Q: What is the target, and where does the binder sit?

A: It is the ubiquitin-related modifier 1 homolog from Cucujiformia, possibly just one domain. The binder, a nanobody, is modelled against a site of strands, loops and a helix, mixing hydrophobic and acidic side chains. All structures and binding effects here come from a model's predictions, not from measurement.

Q: The target sequence is: MKVNCEYGGGCDLLFGTKQETYELPSSSTAWTVGELLLWLAEKHLKTTQENFLQGDSVRPGILVMINEMDWELLDTTNYVLKENDTVIFFSTLHGG

The starting nanobody is: QVQLQESGGGLVQAGGSLRLSCAASGGTSGIYGVGWFRQAPGKEREFVAASSWRGDTTYYADSVRGRFTISRDNAKNTVYLEMNSLKPEDTAVYYCAASVRIGSDDTPPLLELFWGQGTQVTVSS

In silico complex, binder last:
């Protein structure tokens, strides 16, 4: 299964690229975004996992969009990925 | 600050139809996306449907695909959920949600999720 990941706002430094198309390993079950997060952190993250993950989700301050939609309006980590979905990770820094 | 108000809930027999509305007011120029969630007694809130605010992208939970339709009227700042072929399992409080820009003109924007008060849908067998 192919998924497209885009990284910005500092997430590109965490992953060493601004975008990448991944071939996810074959599975008897569908891939969720939650499983994608763990897989990315294990296989592709260039830093410690706490710079990307918190618990079962992304670190606070990381915006996640799936096909131009805020993942909070979808099923967040439970969203089931489709072939060629685009997932954007953008780190937002607040001065406060 | 966005405020969301749902309407159109009620009691309907199985196989019937309802149309829910969600009117958005205050701060509506920042809306990026809208959606519907539902929560049955004793269960967790679950995703139902979502739509981009400025595009043609829609998403549906598998349990409602083909029966429910999300739509919007941006001129009226209103999102709709048309529910057909209703089943007793659809009984729940339905919540409207909107994803709204809360920061400056960054790319991508800072977003926050806002919720309505909910409207009860009861489907009798």

How are residues numbered?

A: Sequentially along each chain, not by an antibody scheme. Every residue named from 63 to 96 is the target's; all others are the binder's. Each mutant is made from the template, the best design so far.

Q: What happens with G33A and S52D?

A: G33 in CDR1 grazes M69 and L73, and S52 in CDR2 grazes M69. The mutant is expected to be a much weaker binder. The model cannot place it reliably, so contacts offer no explanation.

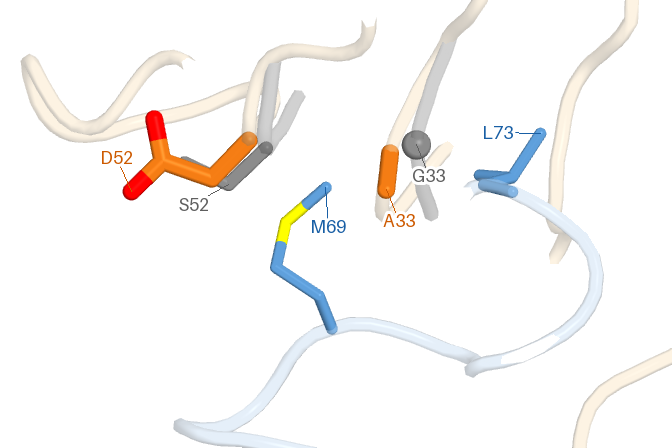
G33A and S52D near the target's M69 and L73, with old side chains gray, new ones orange and target residues blue. Dashes in these pictures mark polar contacts in a single prediction; the text follows the consensus of the predictions, so the two can differ.

Q: And Y59V with P109F?

A: Y59 in CDR2 hydrogen-bonds to N67 and lies against M69, L74 and Y79; P109 in CDR3 skims L63. By the model, binding becomes far less likely. No dependable pose emerges, but valine probably cannot replace tyrosine's broad ring.

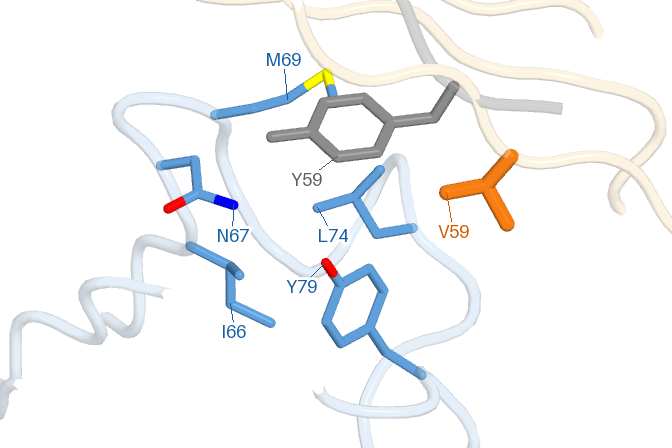
Y59V beside the target's N67, M69, L74 and Y79.

Q: What about G33Y and S52F?

A: These put aromatic rings where small residues brush M69 and, for G33, L73. The mutant is far inferior by the score, and its placement is uncertain. Position 33 may have little room, though neither substitution is isolated.

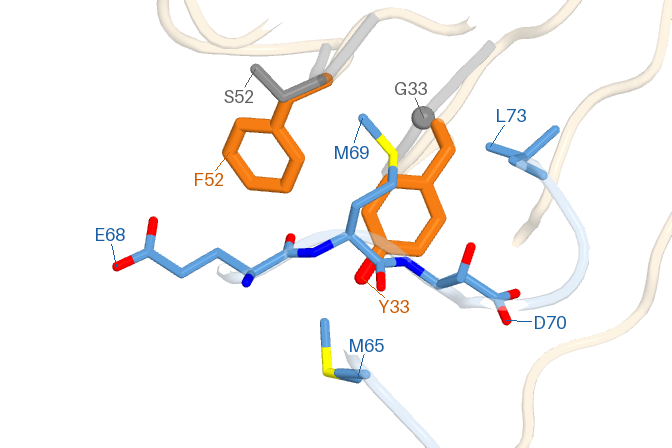
G33Y and S52F laid onto the earlier design's pose, near the target's M69 and L73.

Q: How do S99L and L110G fare?

A: In CDR3, S99 hydrogen-bonds to D70 and rests on it and L73, while L110 meets T92. A much weaker binder is expected, with no settled pose. Leucine may crowd the space beside the charged D70.

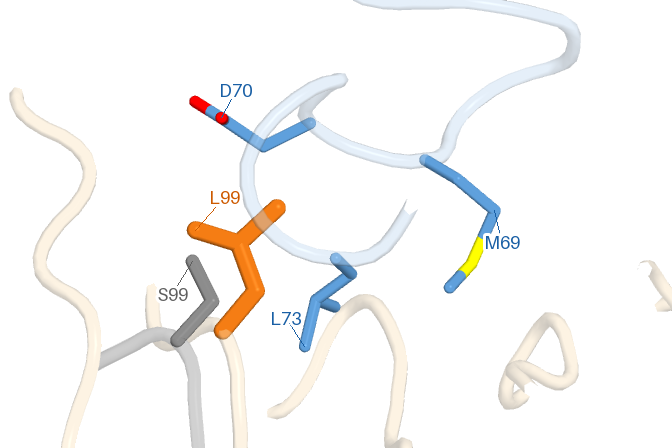
S99L beside the target's M69, D70 and L73.

Q: And G33A with S99V?

A: Both enlarge small residues next to L73, and S99 also bonds to D70. This mutant is far less likely to bind, by the model. Again there is no trustworthy pose; crowding is plausible at either position.

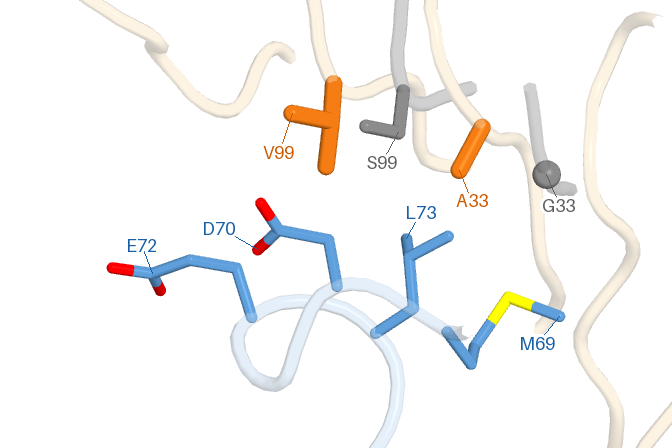
S99V and G33A near the target's M69, D70 and L73.

Q: What do P109R and L110G do?

A: P109 only skims L63, and L110 leans on T92. The mutant is superior by the score and becomes the template. R109 lies across L63, F90 and T92, while G110 makes no lasting contact. T107 gains F90 and P108 gains M65, though A50 loses L73 and L111 loses D70. Glycine's flexibility and arginine's long chain may together settle CDR3 onto the hydrophobic strands.

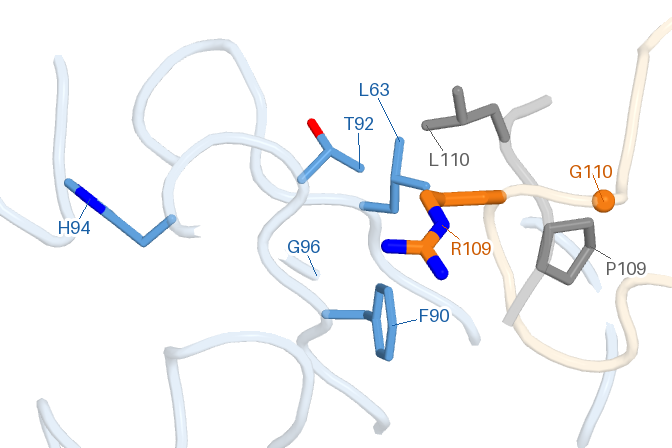
P109R and L110G beside the target's L63, F90 and T92.

Q: What about Y59N, P108L and R109Y?

A: Y59 now rests on L74 and Y79, P108 on L63, M65 and F90, and R109 on L63, F90 and T92. The mutant is expected to be a far weaker binder. It has no reliable pose, perhaps because both patches are disturbed at once.

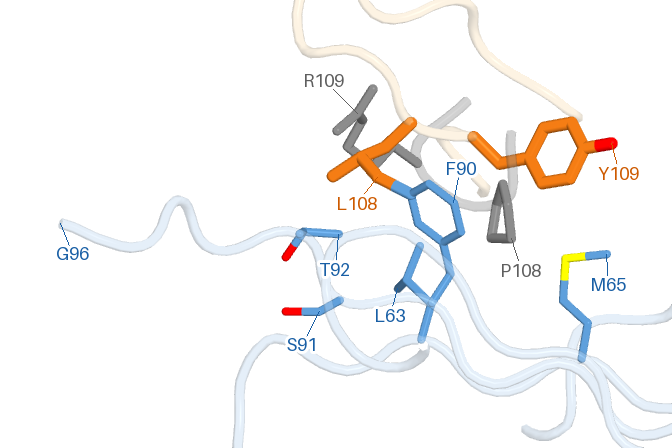
R109Y and P108L near the target's L63, M65, F90 and T92.

Q: And Y32I with S52E?

A: Y32 in CDR1 brushes E68, and S52 brushes M69. The model finds this mutant more likely to bind, so it is the new template. I32 lightly touches E68 and M69, E52 presses on M69, and A50 regains L73. Better coverage of the methionine may be the reason.

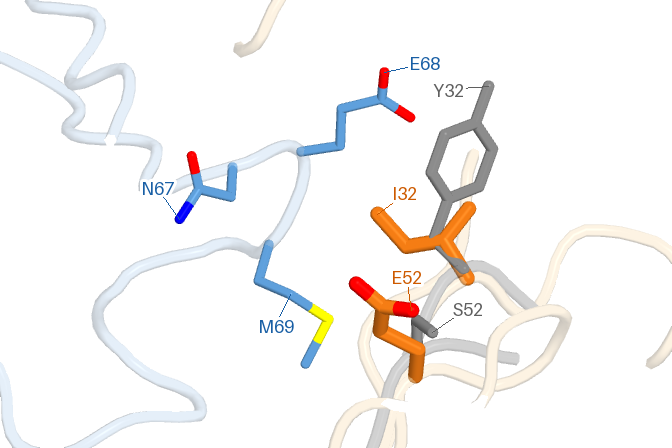
S52E and Y32I beside the target's N67, E68 and M69.

Q: How about I32Y, E52R and D56S?

A: I32 grazes E68 and M69, E52 sits on M69, and D56 in CDR2 has no consistent partner. The result is inferior by the score. Y32 only grazes E68, R52 keeps M69, S56 stays free, and A50 loses L73. These small shifts give no clear cause.

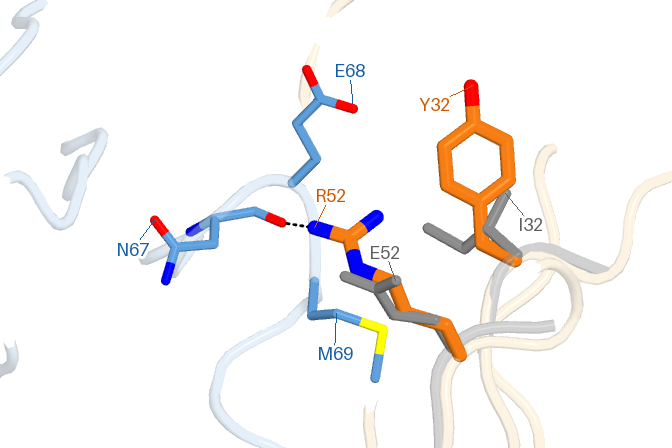
E52R and I32Y beside the target's N67, E68 and M69.

Q: And I32Y and D56S with S99G?

A: I32 and D56 start as before, and S99 by now only skims D70 and L73. This is expected to be a stronger binder and becomes the template. Y32 lies on M69 and hydrogen-bonds to the D70 backbone, G99 grazes L73, and S56 remains free. A50 loses L73, and E52 loosens from M69. Glycine may make room for the tyrosine, although this mutant also differs from the previous one in keeping E52.

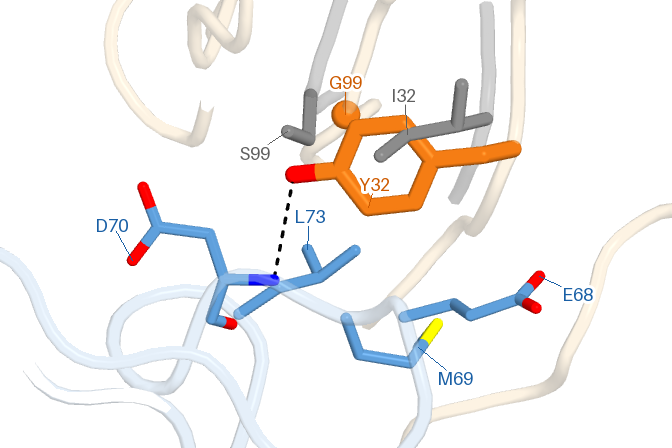
I32Y and S99G near the target's E68, M69, D70 and L73.

Q: What of V34A, E52P and L113Y?

A: V34 in CDR1 brushes L73, E52 brushes M69, and L113 in CDR3 rests on E72 and L73. Binding is less likely, by the model. A34 loses contact, P52 still brushes M69, and Y113 keeps only E72. Y32 picks up L73, but leucine at 113 may fit that helix better.

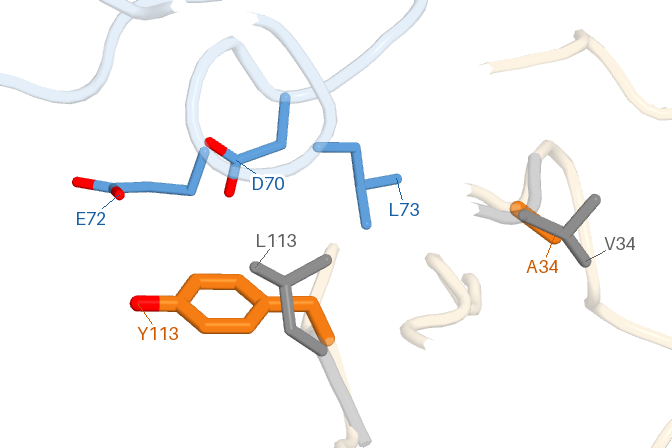
L113Y and V34A beside the target's D70, E72 and L73.

Q: And G35H with T107G?

A: G35 in CDR1 skims L73, and T107 in CDR3 leans on F90. The mutant is far inferior by the score and cannot be placed with confidence. Histidine may crowd L73, while glycine leaves no side chain for F90.

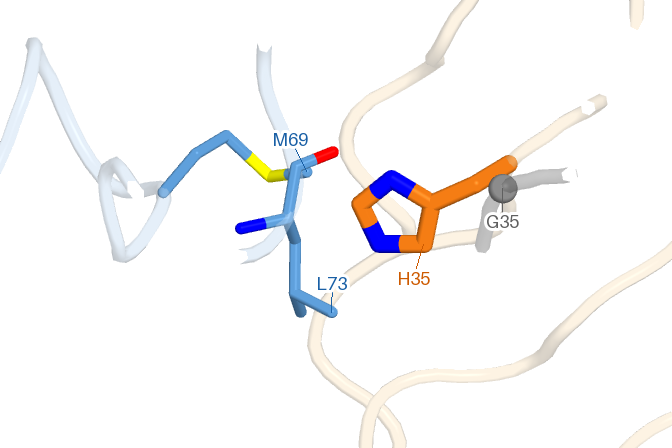
G35H near the target's M69 and L73.

Q: What happens with E52F and P108F?

A: E52 grazes M69, and P108 nestles against L63, M65 and F90. A much weaker binder is expected. F52 reaches M69, L73 and L74, and R54 forms a salt bridge with E68. But F108 holds only F90, which T107 and R109 both lose, suggesting CDR3 is displaced.

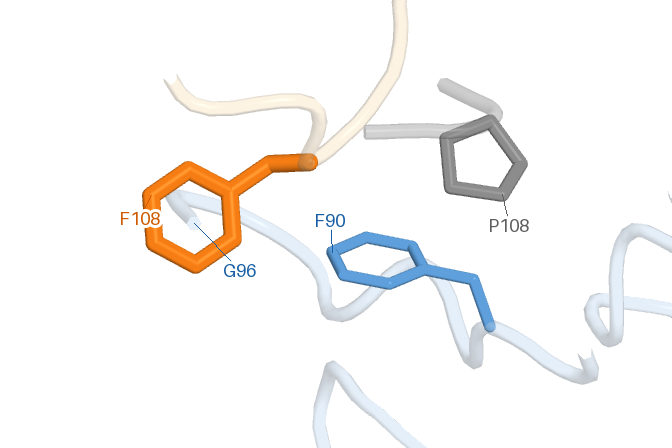
P108F near the target's F90 and G96, with the old binder laid onto the new pose.

Q: How do Y32W and T107Y fare?

A: Y32 covers M69 and bonds to the D70 backbone; T107 meets F90. By the model, the mutant is much less likely to bind. W32 merely brushes E68 and M69, and Y107 hardly reaches F90. E52 gains M69 and L111 gains D70, but P108 loses L63 and M65, and R109 loses F90. The larger rings seem to fit poorly.

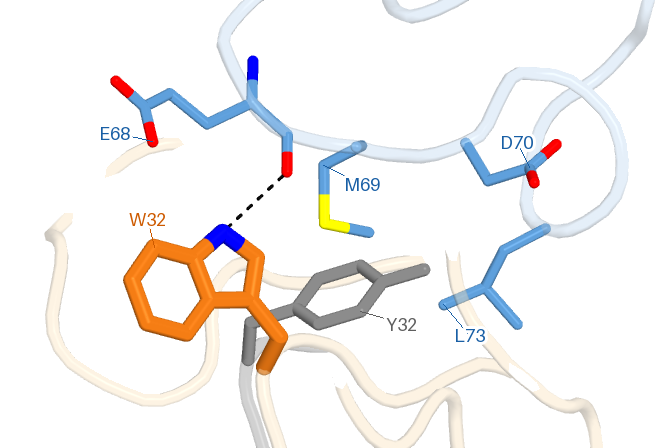
Y32W beside the target's E68, M69, D70 and L73.

Q: And E52T, G99L and R101Y?

A: E52 skims M69, G99 skims L73, and R101 in CDR3 has no regular contact. This is far inferior by the score, with no credible pose. It fits the idea that position 99 has little room.

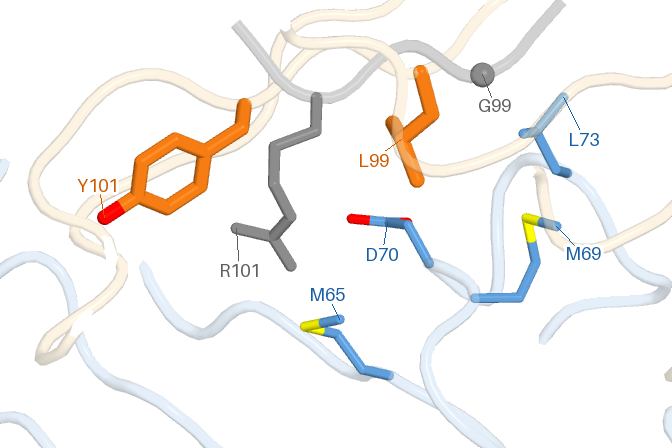
G99L and R101Y near the target's M65, M69, D70 and L73.

Q: What about V34F, Y59L and P108M?

A: V34 grazes L73, Y59 lies on L74 and Y79, and P108 on L63, M65 and F90. The mutant is expected to be a much weaker binder. F34 and L59 keep the same partners, and M108 adds V64 and I88, but T107 loses F90 and R109 loses T92. Proline's rigid shape may matter more than extra reach.

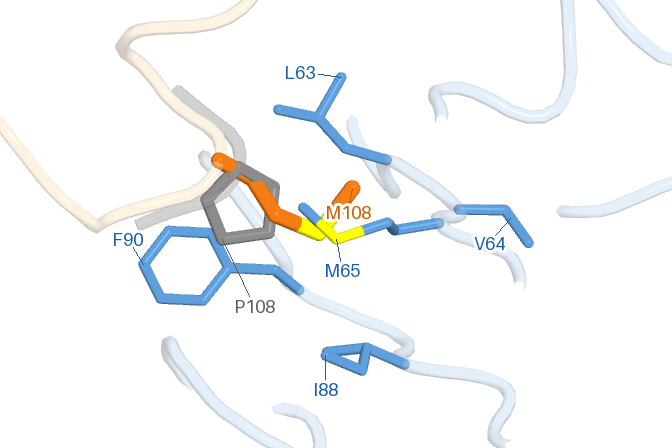
P108M among the target's L63, V64, M65, I88 and F90.

Q: And E52R, G99L and T107S?

A: E52 brushes M69, G99 brushes L73, and T107 rests on F90. The model makes binding far less likely. R52 contacts M69, bonds to the N67 backbone and forms a salt bridge with E68. S107 keeps F90 and A50 regains L73. However, L99 presses on D70 and Y32 loses M69, so the leucine may be displacing the tyrosine.

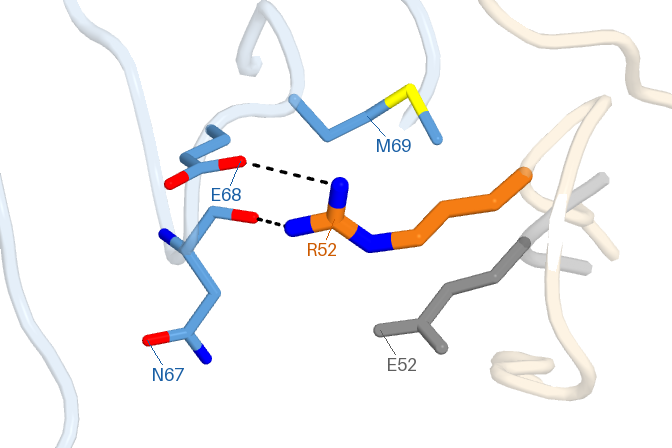
E52R beside the target's N67, E68 and M69.

Q: Which design is best overall?

A: The template carrying S52E, D56S, S99G, P109R and L110G, with Y32 restored. It is far superior to the start by the score, and its predicted interface is confident.

Its sequence is: QVQLQESGGGLVQAGGSLRLSCAASGGTSGIYGVGWFRQAPGKEREFVAASEWRGSTTYYADSVRGRFTISRDNAKNTVYLEMNSLKPEDTAVYYCAAGVRIGSDDTPRGLELFWGQGTQVTVSS

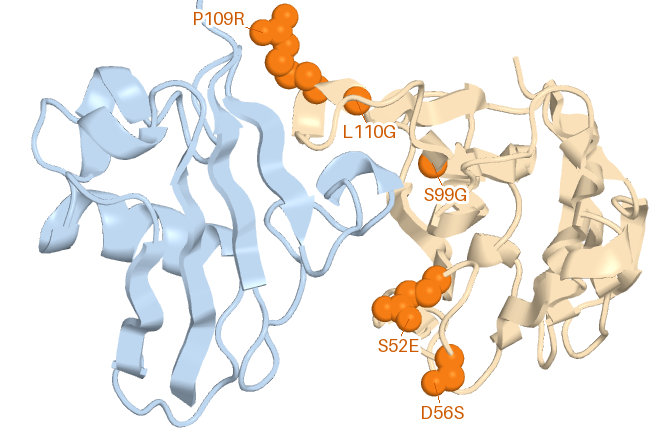
The final complex, target pale blue and binder pale orange, with side chains that differ from the start as orange spheres.

Q: What does this target want from a binder?

A: The predictions favor hydrophobic coverage of two patches. On the strands, T107, a compact P108, a long R109 and L111 cover L63, M65, F90 and T92, with glycine at 110. Around the helix, L113 meets E72 and L73, framework F37 meets L73, framework F47 meets L74 and D75, and Y59 covers L74 and Y79. Tyrosine at 32 supplies a ring for M69 and a hydrogen bond to the D70 backbone.

They favor glycine at 33, 35 and 99 and glutamate at 52. They disfavor bulk at those glycines, replacing Y59 or P108, and trading the hydrophobic fit for a salt bridge to E68. Since substitutions always come in groups, each single-position preference remains an inference.